# A nanobody against 5-formyltetrahydrofolate cyclo-ligase

The target is 5-formyltetrahydrofolate cyclo-ligase from Carnobacteriaceae, and the binder is a nanobody, numbered sequentially along its chain. All structures and outcomes here are computed predictions, with nothing measured in an assay.

Target sequence: MTKKEVRRHVLSKLCAISKERRYCVEQFFSEQLQCLPQWKEAQTVGITLSMFPEWETRGIIQLAIEQGKRIALPKVLTKEKMIFVYYALEDSVKKSVFGVEEPLGDDEVEHIDLLIVPGVAFNDKGYRLGFGGGYYDRYLASFKGNTVSFVSKEQCVDFPIEKHDIPVQQLIIENVGEYRV

Starting design: QVQLQESGGGLVQAGGSLRLSCAASGNIGILFLMGWYRQAPGKERELVASIRYGGSTNYADSVKGRFTISRDNAKNTVYLQMNSLKPEDTAVYYCAASERYLSLIPKYGEEIFEYWGQGTQVTVSS

Computed backbone of the complex, before any changes:
């Protein structure tokens, strides 16, 4: 399967997950994340404002802030460049005419301790298949902090790996032991 | 290849209502973004409303409160309910769709949409 075919297939599966299963999976991810030393030690956490069918991140954002951590949200500057900016609960986000939420602030972070990396599919070596824009692939090439991704059983599939792809350091996998064949 | 087919345009008196429909056909994945653009004579094409697969909607300021976008994911169809129509709503209305999942976007508008309909005329008489 090509990368495009894998994205289409996995995104279709993610869209079909019931609300009840999504809630349970999201609770599992939050619980497992909180057990990681990378989370416990992180002072600044990079994360997205998720949109369906991504796993919901707003609960994790609120939890991080309640624990005294700072949140960094992505902001696209150019076709090829993404930065992260600080976000506080009182800060406003702006919804684009296409429904994409972005932070209003311009306070670029200098350092992220833990980056929660979104993806469509993941293999058993920690490589991820992104959404096709290449922003995280380019950002990760020089990123020095810890990386973590949430992976459900639907997202465990094989796909072609490019020579310059960067694997995520830690996967939080729901339903470990199930394989996609 | 995905094809978009609009219907429901026509002539209506000011204050009236119309409902536009747009059905997608062909080799379709999930259309994560669907929307409506319009172009009046001598003006540039503008986004009227958009809707994501999960149901999140956005509207141009000029149509807020009067227009409602909705979609039927099983039929790959998007609708635009246009109420309280004004003469300035007169335009060709175009359906647009994209299979791209838009978690991060550049500031560009129409390049997001991969598929476009041929357009349907809406004329609002005073």
């Amino acid at each position: 399967m090509t990368k495009k075919e894998v994205r289409r297939h996995v995104l279709s599966k993610l869209c079909a997950i019931s609300k009840e299963r999504r809630y349970c999976v999201e609770q599992f991810f939050s619980e497992q994340l909180q057990c990681l030393p990378q989370w416990k030690e992180a002072q600044t956490v990079g994360i997205t404002l998720s949109m369906f069918p991504e796993w919901e991140t707003r609960g994790i954002i609120q939890l991080a802030i309640e624990q005294g951590k700072r949140i960094a949200l992505p902001k696209v500057l150019t076709k090829e460049k993404m930065i992260f900016v600080y976000y506080a609960l009182e800060d406003s986000v702006k919804k684009s005419v296409f429904g994409v939420e972005e932070p209003l602030g311009d306070d670029e972070v200098e350092h992220i301790d833990l980056l929660i990396v979104p993806g469509v599919a993941f293999n058993d070596k920690g490589y991820r298949l992104g959404f096709g824009g290449g922003y995280y692939d380019r950002y990760l090439a020089s990123f020095k902090g810890n990386t973590v991704s949430f992976v459900s059983k639907e997202q465990c599939v094989d796909f072609p790996i490019e020579k310059h792809d960067i694997p995520v350091q830690q996967l939080i996998i729901e339903n470990v032991g199930e394989y996609r064949v | 290849q995905v094809q978009l087919q609009e219907s429901g345009g026509g002539l209506v008196q000011a204050g009236g209502s119309l409902r536009l429909s747009c059905a997608a056909s062909g080799n379709i994945g999930i259309l994560f973004l669907m929307g409506w653009y319009r172009q009046a004579p001598g003006k540039e094409r503008e986004l009227v409303a958009s809707i994501r697969y999960g149901g999140s909607t956005n509207y141009a300021d000029s149509v807020k409160g009067r227009f409602t976008i909705s979609r039927d994911n099983a039929k790959n169809t998007v609708y635009l309910q246009m109420n309280s129509l004004k003469p300035e709503d007169t335009a060709v209305y175009y359906c647009a769709a994209s299979e791209r999942y838009l978690s991060l976007i550049p500031k560009y508008g129409e390049e997001i949409f991969e598929y476009w309909g041929q357009g349907t005329q809406v004329t609002v008489s005073s």

The binder's CDR1 loop lies against the target helix bearing Arg8, Leu11, Ser12 and Cys15. CDR2 meets the target's Met51, Phe52 and the stretch from Lys95 to Gly99. CDR3 reaches from the target's Arg8 to Tyr135 and Tyr136, and also covers Phe98. Each variant is compared with the working design, the best so far.

## Contacts across the binding loops

True or false: E99R with L104F strengthens predicted binding.

Result: False; predicted binding gets much weaker. The binder's Glu99 forms a salt bridge with the target's Arg8, while Leu104 nestles among the target's Pro74, Val76, Tyr135 and Tyr136. The variant has no reliable pose. Charge repulsion at 99 or crowding at 104 could be responsible.

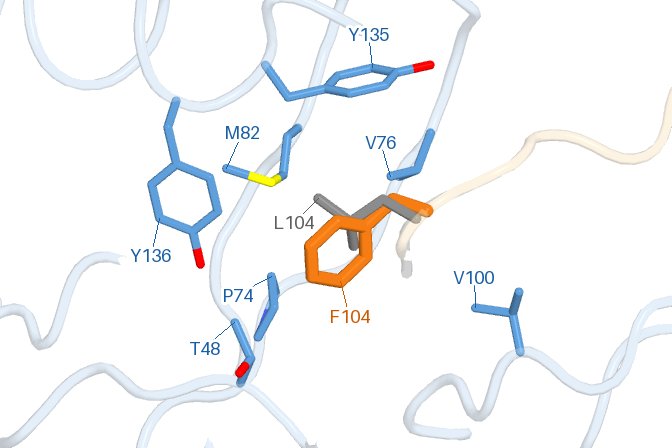
L104F near the target's Pro74, Val76, Tyr135 and Tyr136, with the old side chain gray, the new one orange and target residues blue. These views use one predicted model apiece and draw its polar contacts as dashes; the text follows the consensus of the predictions, so the two can differ.

How does Y53F change predicted affinity?

Result: It probably lowers it greatly. The binder's Tyr53 rests on the target's Cys15 and Phe52. Phenylalanine lacks only the hydroxyl, yet no dependable pose emerges, which the original contacts do not explain.

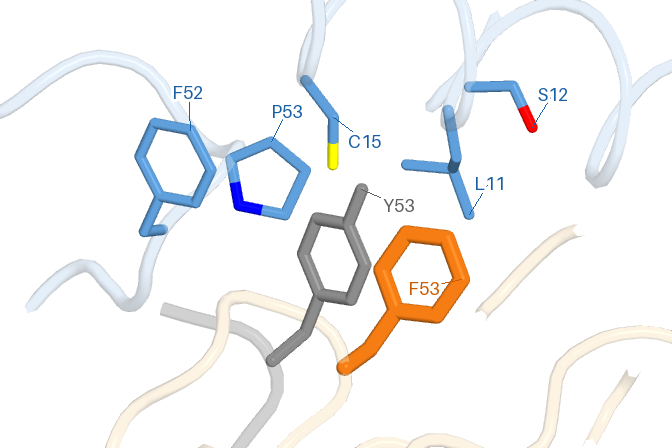
Y53F beside the target's Cys15 and Phe52.

Is modelled binding lower or higher after S50D?

Result: Much lower. The binder's Ser50 hydrogen-bonds to the backbone of the target's Val97. The variant's placement is uncertain, but a charged carboxylate plausibly fits poorly beside this nonpolar patch.

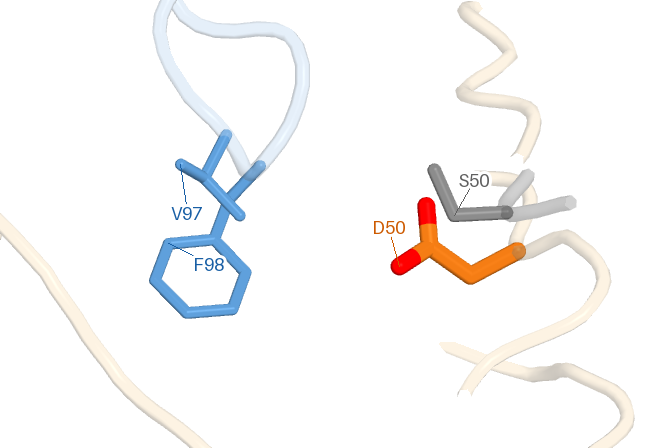
S50D beside the target's Val97 and Phe98.

In which direction, if any, does I30S move predicted binding?

Result: Sharply downward. The binder's Ile30 lies against the target's Ser12 and Cys15, and the variant finds no convincing pose. Small, polar serine probably covers this helix face less well.

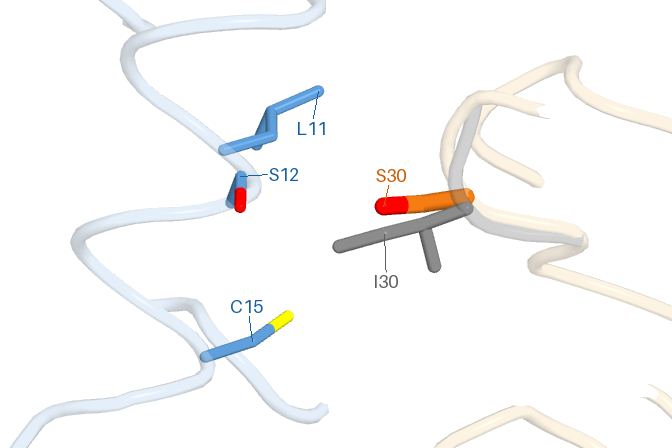
I30S overlaid on the earlier pose, near the target's Leu11, Ser12 and Cys15.

## Along CDR3

What does G109A do to computed affinity?

Result: It lowers it. The binder's Gly109 only grazes the target's Phe98, and the alanine variant cannot be placed with confidence. The loop may rely on glycine's backbone freedom.

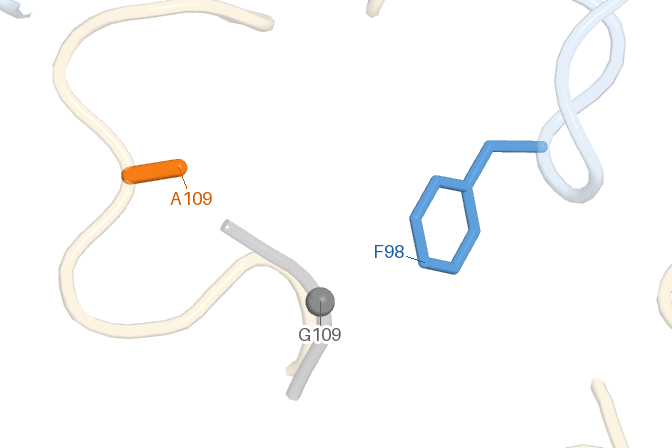
G109A overlaid on the earlier pose, near the target's Phe98.

Would G109R with F113H leave predicted binding unaffected?

Result: No, it would drop steeply, with no trustworthy pose. The binder loses the same glycine, and Phe113, which presses on the target's Phe98, becomes a more polar ring. Either replacement could be responsible.

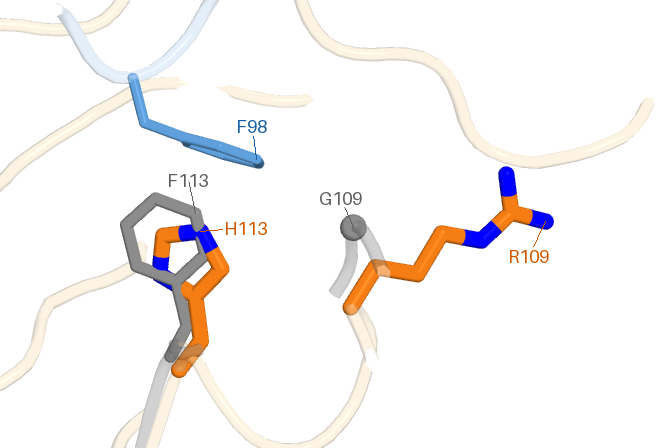
G109R and F113H overlaid on the earlier pose, near the target's Phe98.

True or false: L102S strengthens modelled binding.

Result: True, modelled binding improves, and this variant becomes the working design. Leucine and serine alike merely brush the target's Met51 and Val100. Elsewhere, the binder's Glu111 gains packing and a salt bridge with the target's Lys79, while its Arg52 leaves the target's Gly99. The smaller side chain may let CDR3 settle differently.

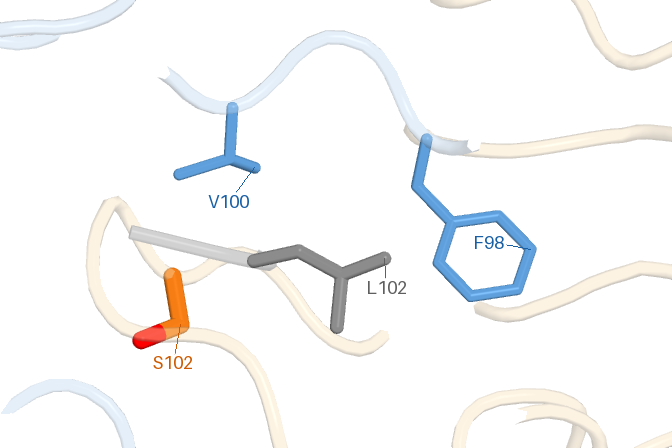
L102S near the target's Phe98 and Val100.

How does E99D change predicted affinity?

Result: It probably lowers it greatly. The binder's Asp99 keeps the charge but loses the salt bridge to the target's Arg8, apparently falling short by one methylene. The binder's Glu111 also stops packing against the target's Lys79.

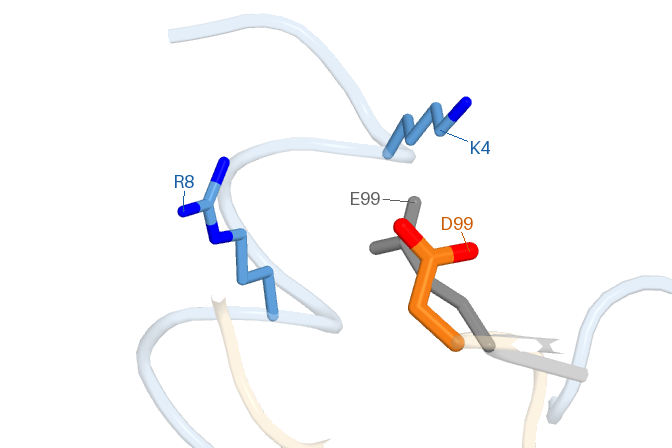
E99D near the target's Lys4 and Arg8.

## Around the target's Met51, Phe131 and Arg8

Is computed binding lower or higher after R52Y?

Result: Neither; it is essentially the same, and the working design keeps Arg52. Both side chains lie against the target's Met51, and a hydrogen bond to the target's backbone shifts from Phe98 to Phe52, perhaps an even trade. The binder's Lys107 also approaches the target's like-charged Lys94.

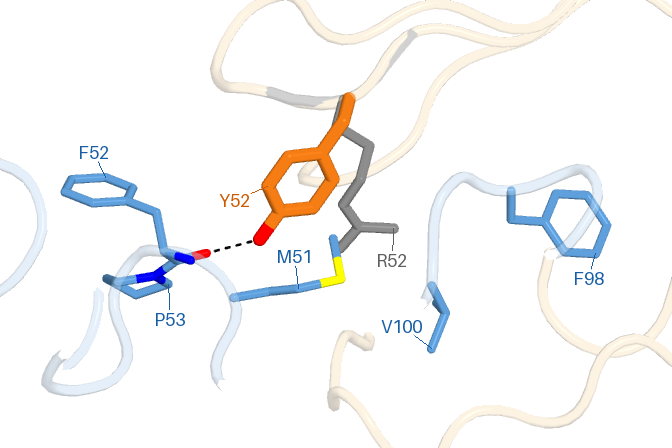
R52Y among the target's Met51, Phe52 and Phe98.

In which direction, if any, does T57A with R100N move predicted binding?

Result: Upward, and both replacements join the working design. The binder's position 57 has no lasting target contact either way. Asn100, unlike the arginine, settles against the target's Phe131. The binder's Tyr101 and Ile105 gain packing on the target's Val120 and Phe98 respectively, while its Leu33 leaves Phe98. Asn100 is a plausible contributor, but neither replacement is tested alone.

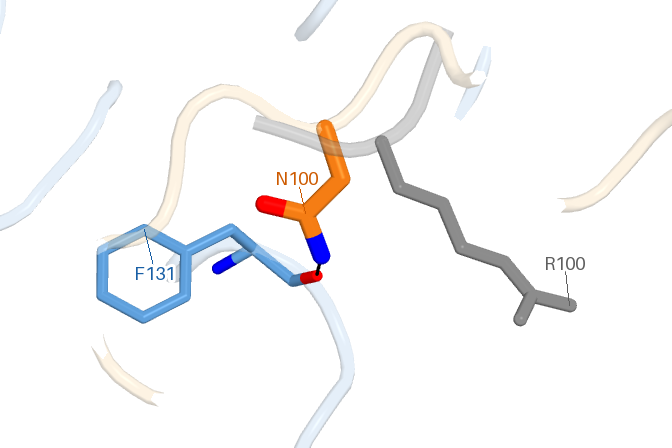
R100N beside the target's Phe131.

What does G29V with S103T do to modelled affinity?

Result: It lowers it substantially. The binder's Val29 leans on the target's Arg8, which glycine hardly reaches, and its Asn27 loses a backbone hydrogen bond to that arginine. Thr103 keeps serine's contact with the target's Met51 but loses Val100. Added bulk at either site may displace its loop.

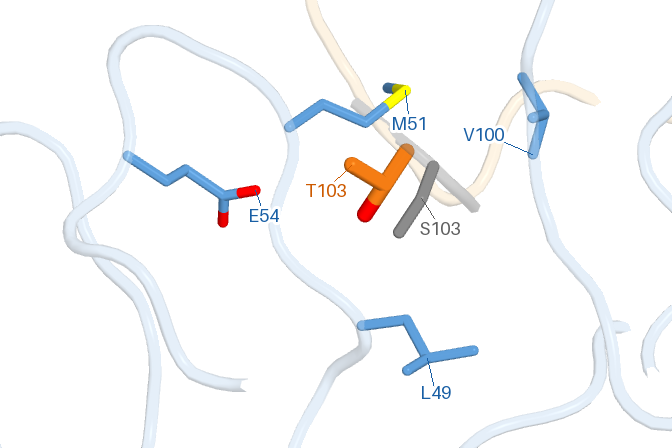
S103T near the target's Met51 and Val100.

Would I28P with R52I leave predicted binding unaffected?

Result: No, it would drop steeply. The binder's Ile52 only skims the target's Met51 and Phe98, and its side chain cannot supply arginine's hydrogen bond. Pro28, like isoleucine, scarcely meets the target's Arg8, but neighbouring Asn27 loses its backbone bond there. Proline may distort CDR1, though the two effects cannot be separated.

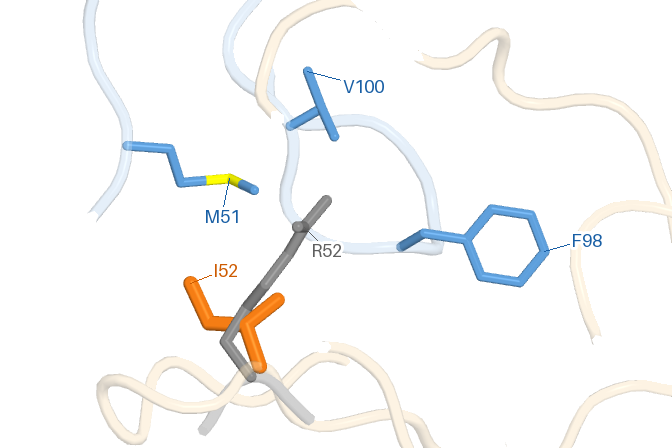
R52I near the target's Met51, Phe98 and Val100.

True or false: N27R with E99D strengthens computed binding.

Result: False; computed binding gets much weaker. The binder's Asn27 and Glu99 both hold the target's Arg8, and neither new residue keeps a stable target contact. E99D is already unfavorable alone, so the share due to N27R is unclear.

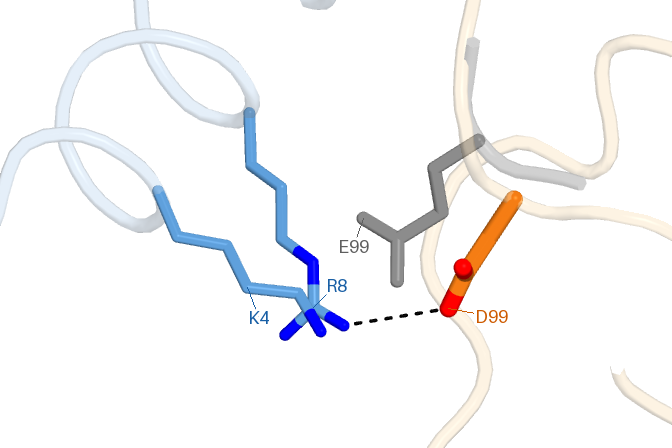
E99D near the target's Lys4 and Arg8.

## CDR3 and the helix face

How does Y101P change predicted affinity?

Result: It probably raises it, and Pro101 enters the working design. Proline keeps tyrosine's packing on the target's Leu11, Pro53 and Phe131 but gives up Glu54 and Val120. The binder's Ile30 and Pro106 gain contact with the target's Ser12 and Val76 respectively. Proline's rigid ring may hold CDR3 in a shape that fits.

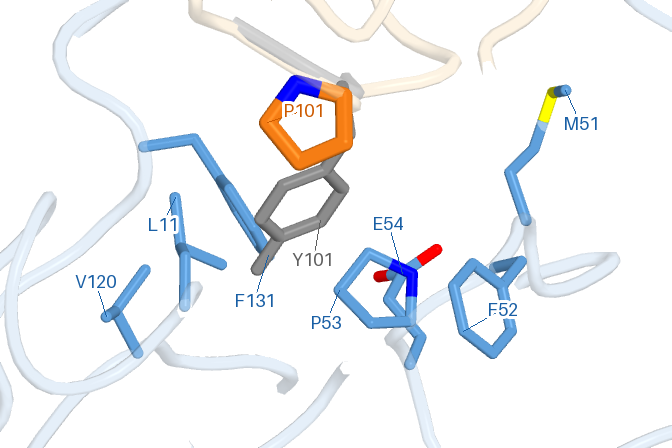
Y101P among the target's Leu11, Pro53 and Phe131.

Is modelled binding lower or higher after F113E?

Result: Lower. The binder's Phe113 packs against the target's Phe98, whereas glutamate makes only glancing contact, suggesting that a nonpolar ring suits this spot. The binder also loses Ser103's contact with the target's Val100 and Glu114's salt bridge with the target's Lys4.

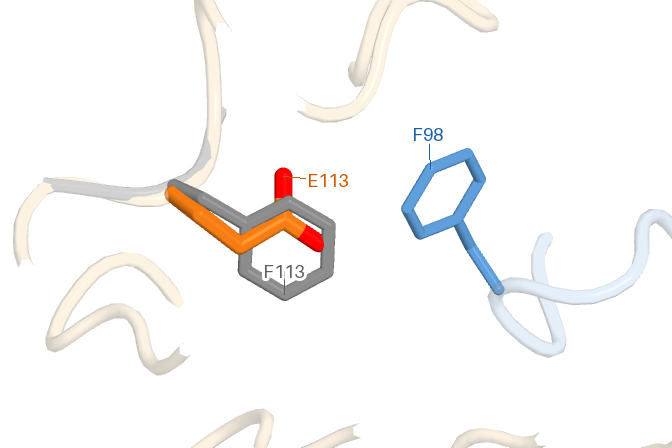
F113E beside the target's Phe98.

In which direction, if any, does E99W move predicted binding?

Result: Downward. The binder's Trp99 lies against the target's Arg7 and Leu11, giving up glutamate's packing and salt bridge with Arg8. The new surface apparently cannot make up for the lost charge pair.

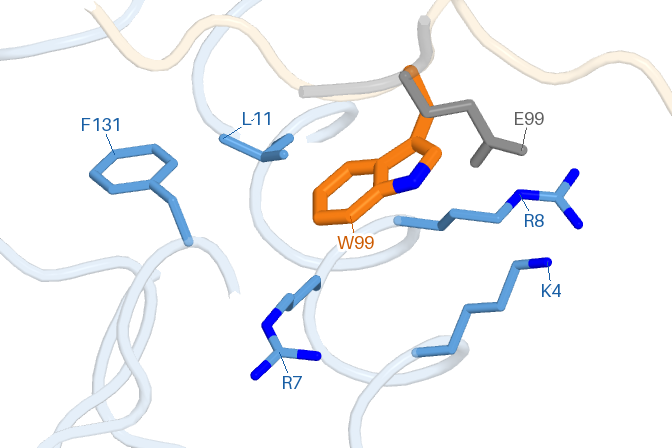
E99W near the target's Arg7, Arg8 and Leu11.

What does P106A do to computed affinity?

Result: It leaves it essentially unchanged, so the working design keeps Pro106. Alanine still meets the target's Thr78 and Lys79 and loses Val76, a contact that seems dispensable here.

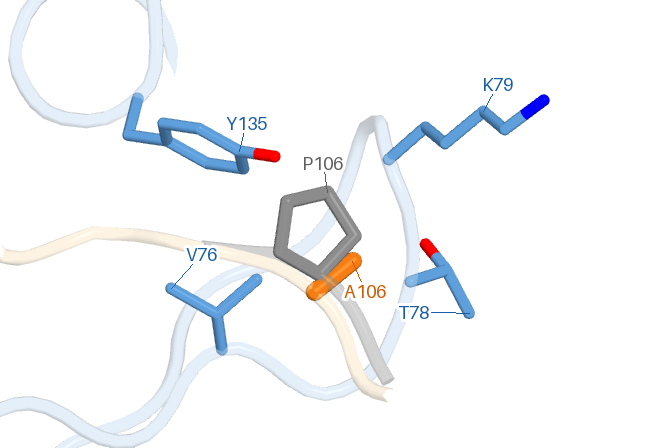
P106A beside the target's Val76, Thr78 and Lys79.

Would G29F with F113V leave predicted binding unaffected?

Result: No, it would drop steeply. The binder's Phe29 spreads over the target's Arg8, Leu11 and Ser12, but its Asn27 stops hydrogen-bonding to Arg8 and its Ile30 leaves Ser12. Val113 also loses the target's Phe98. Crowding at the helix and lost aromatic packing may both contribute.

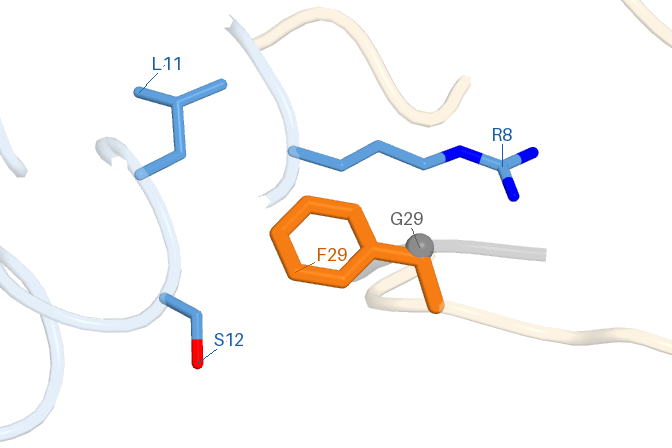
G29F against the target's Arg8, Leu11 and Ser12.

## What this target asks of a binder

The best design carries T57A, R100N, Y101P and L102S. It is predicted to bind far better than the starting design, with a confidently modelled interface.

Final design: QVQLQESGGGLVQAGGSLRLSCAASGNIGILFLMGWYRQAPGKERELVASIRYGGSANYADSVKGRFTISRDNAKNTVYLQMNSLKPEDTAVYYCAASENPSSLIPKYGEEIFEYWGQGTQVTVSS

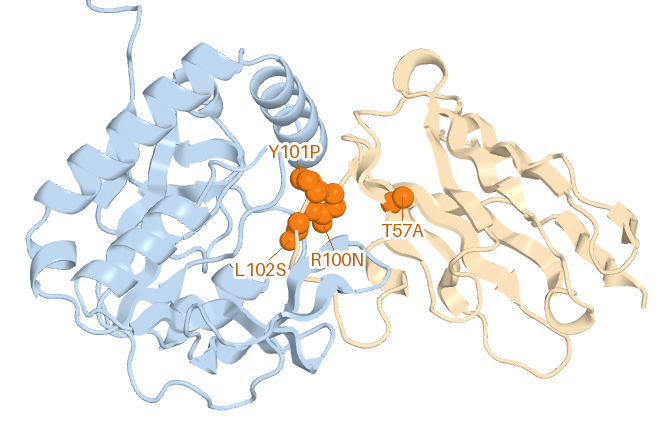
The final complex, with the target pale blue, the binder pale orange and side chains that differ from the start as orange spheres.

At the target's helix, the predictions favor a binder with Glu99, long and acidic enough to pair with Arg8, and Asn27 hydrogen-bonding alongside. The binder's nonpolar Ile30 and Phe32 cover the adjoining surface. Around the target's Val97 and Phe98, they favor the binder's small Ser50, aromatic Phe113 and a hydrogen-bonding side chain at 52, either arginine or tyrosine.

In CDR3, the predictions favor compact Pro101 and Ser102, which join Asn100 against the target's Phe131. The binder's Leu104 sits in the nonpolar patch by the target's Tyr135 and Tyr136, though it is never varied alone. Position 106 accepts proline or alanine.

The predictions argue against shortening Glu99 or removing its charge, placing acids at 50 or 113, putting serine at 30, and removing Tyr53's hydroxyl. They also favor keeping Gly109 and, on the evidence of paired replacements only, Gly29.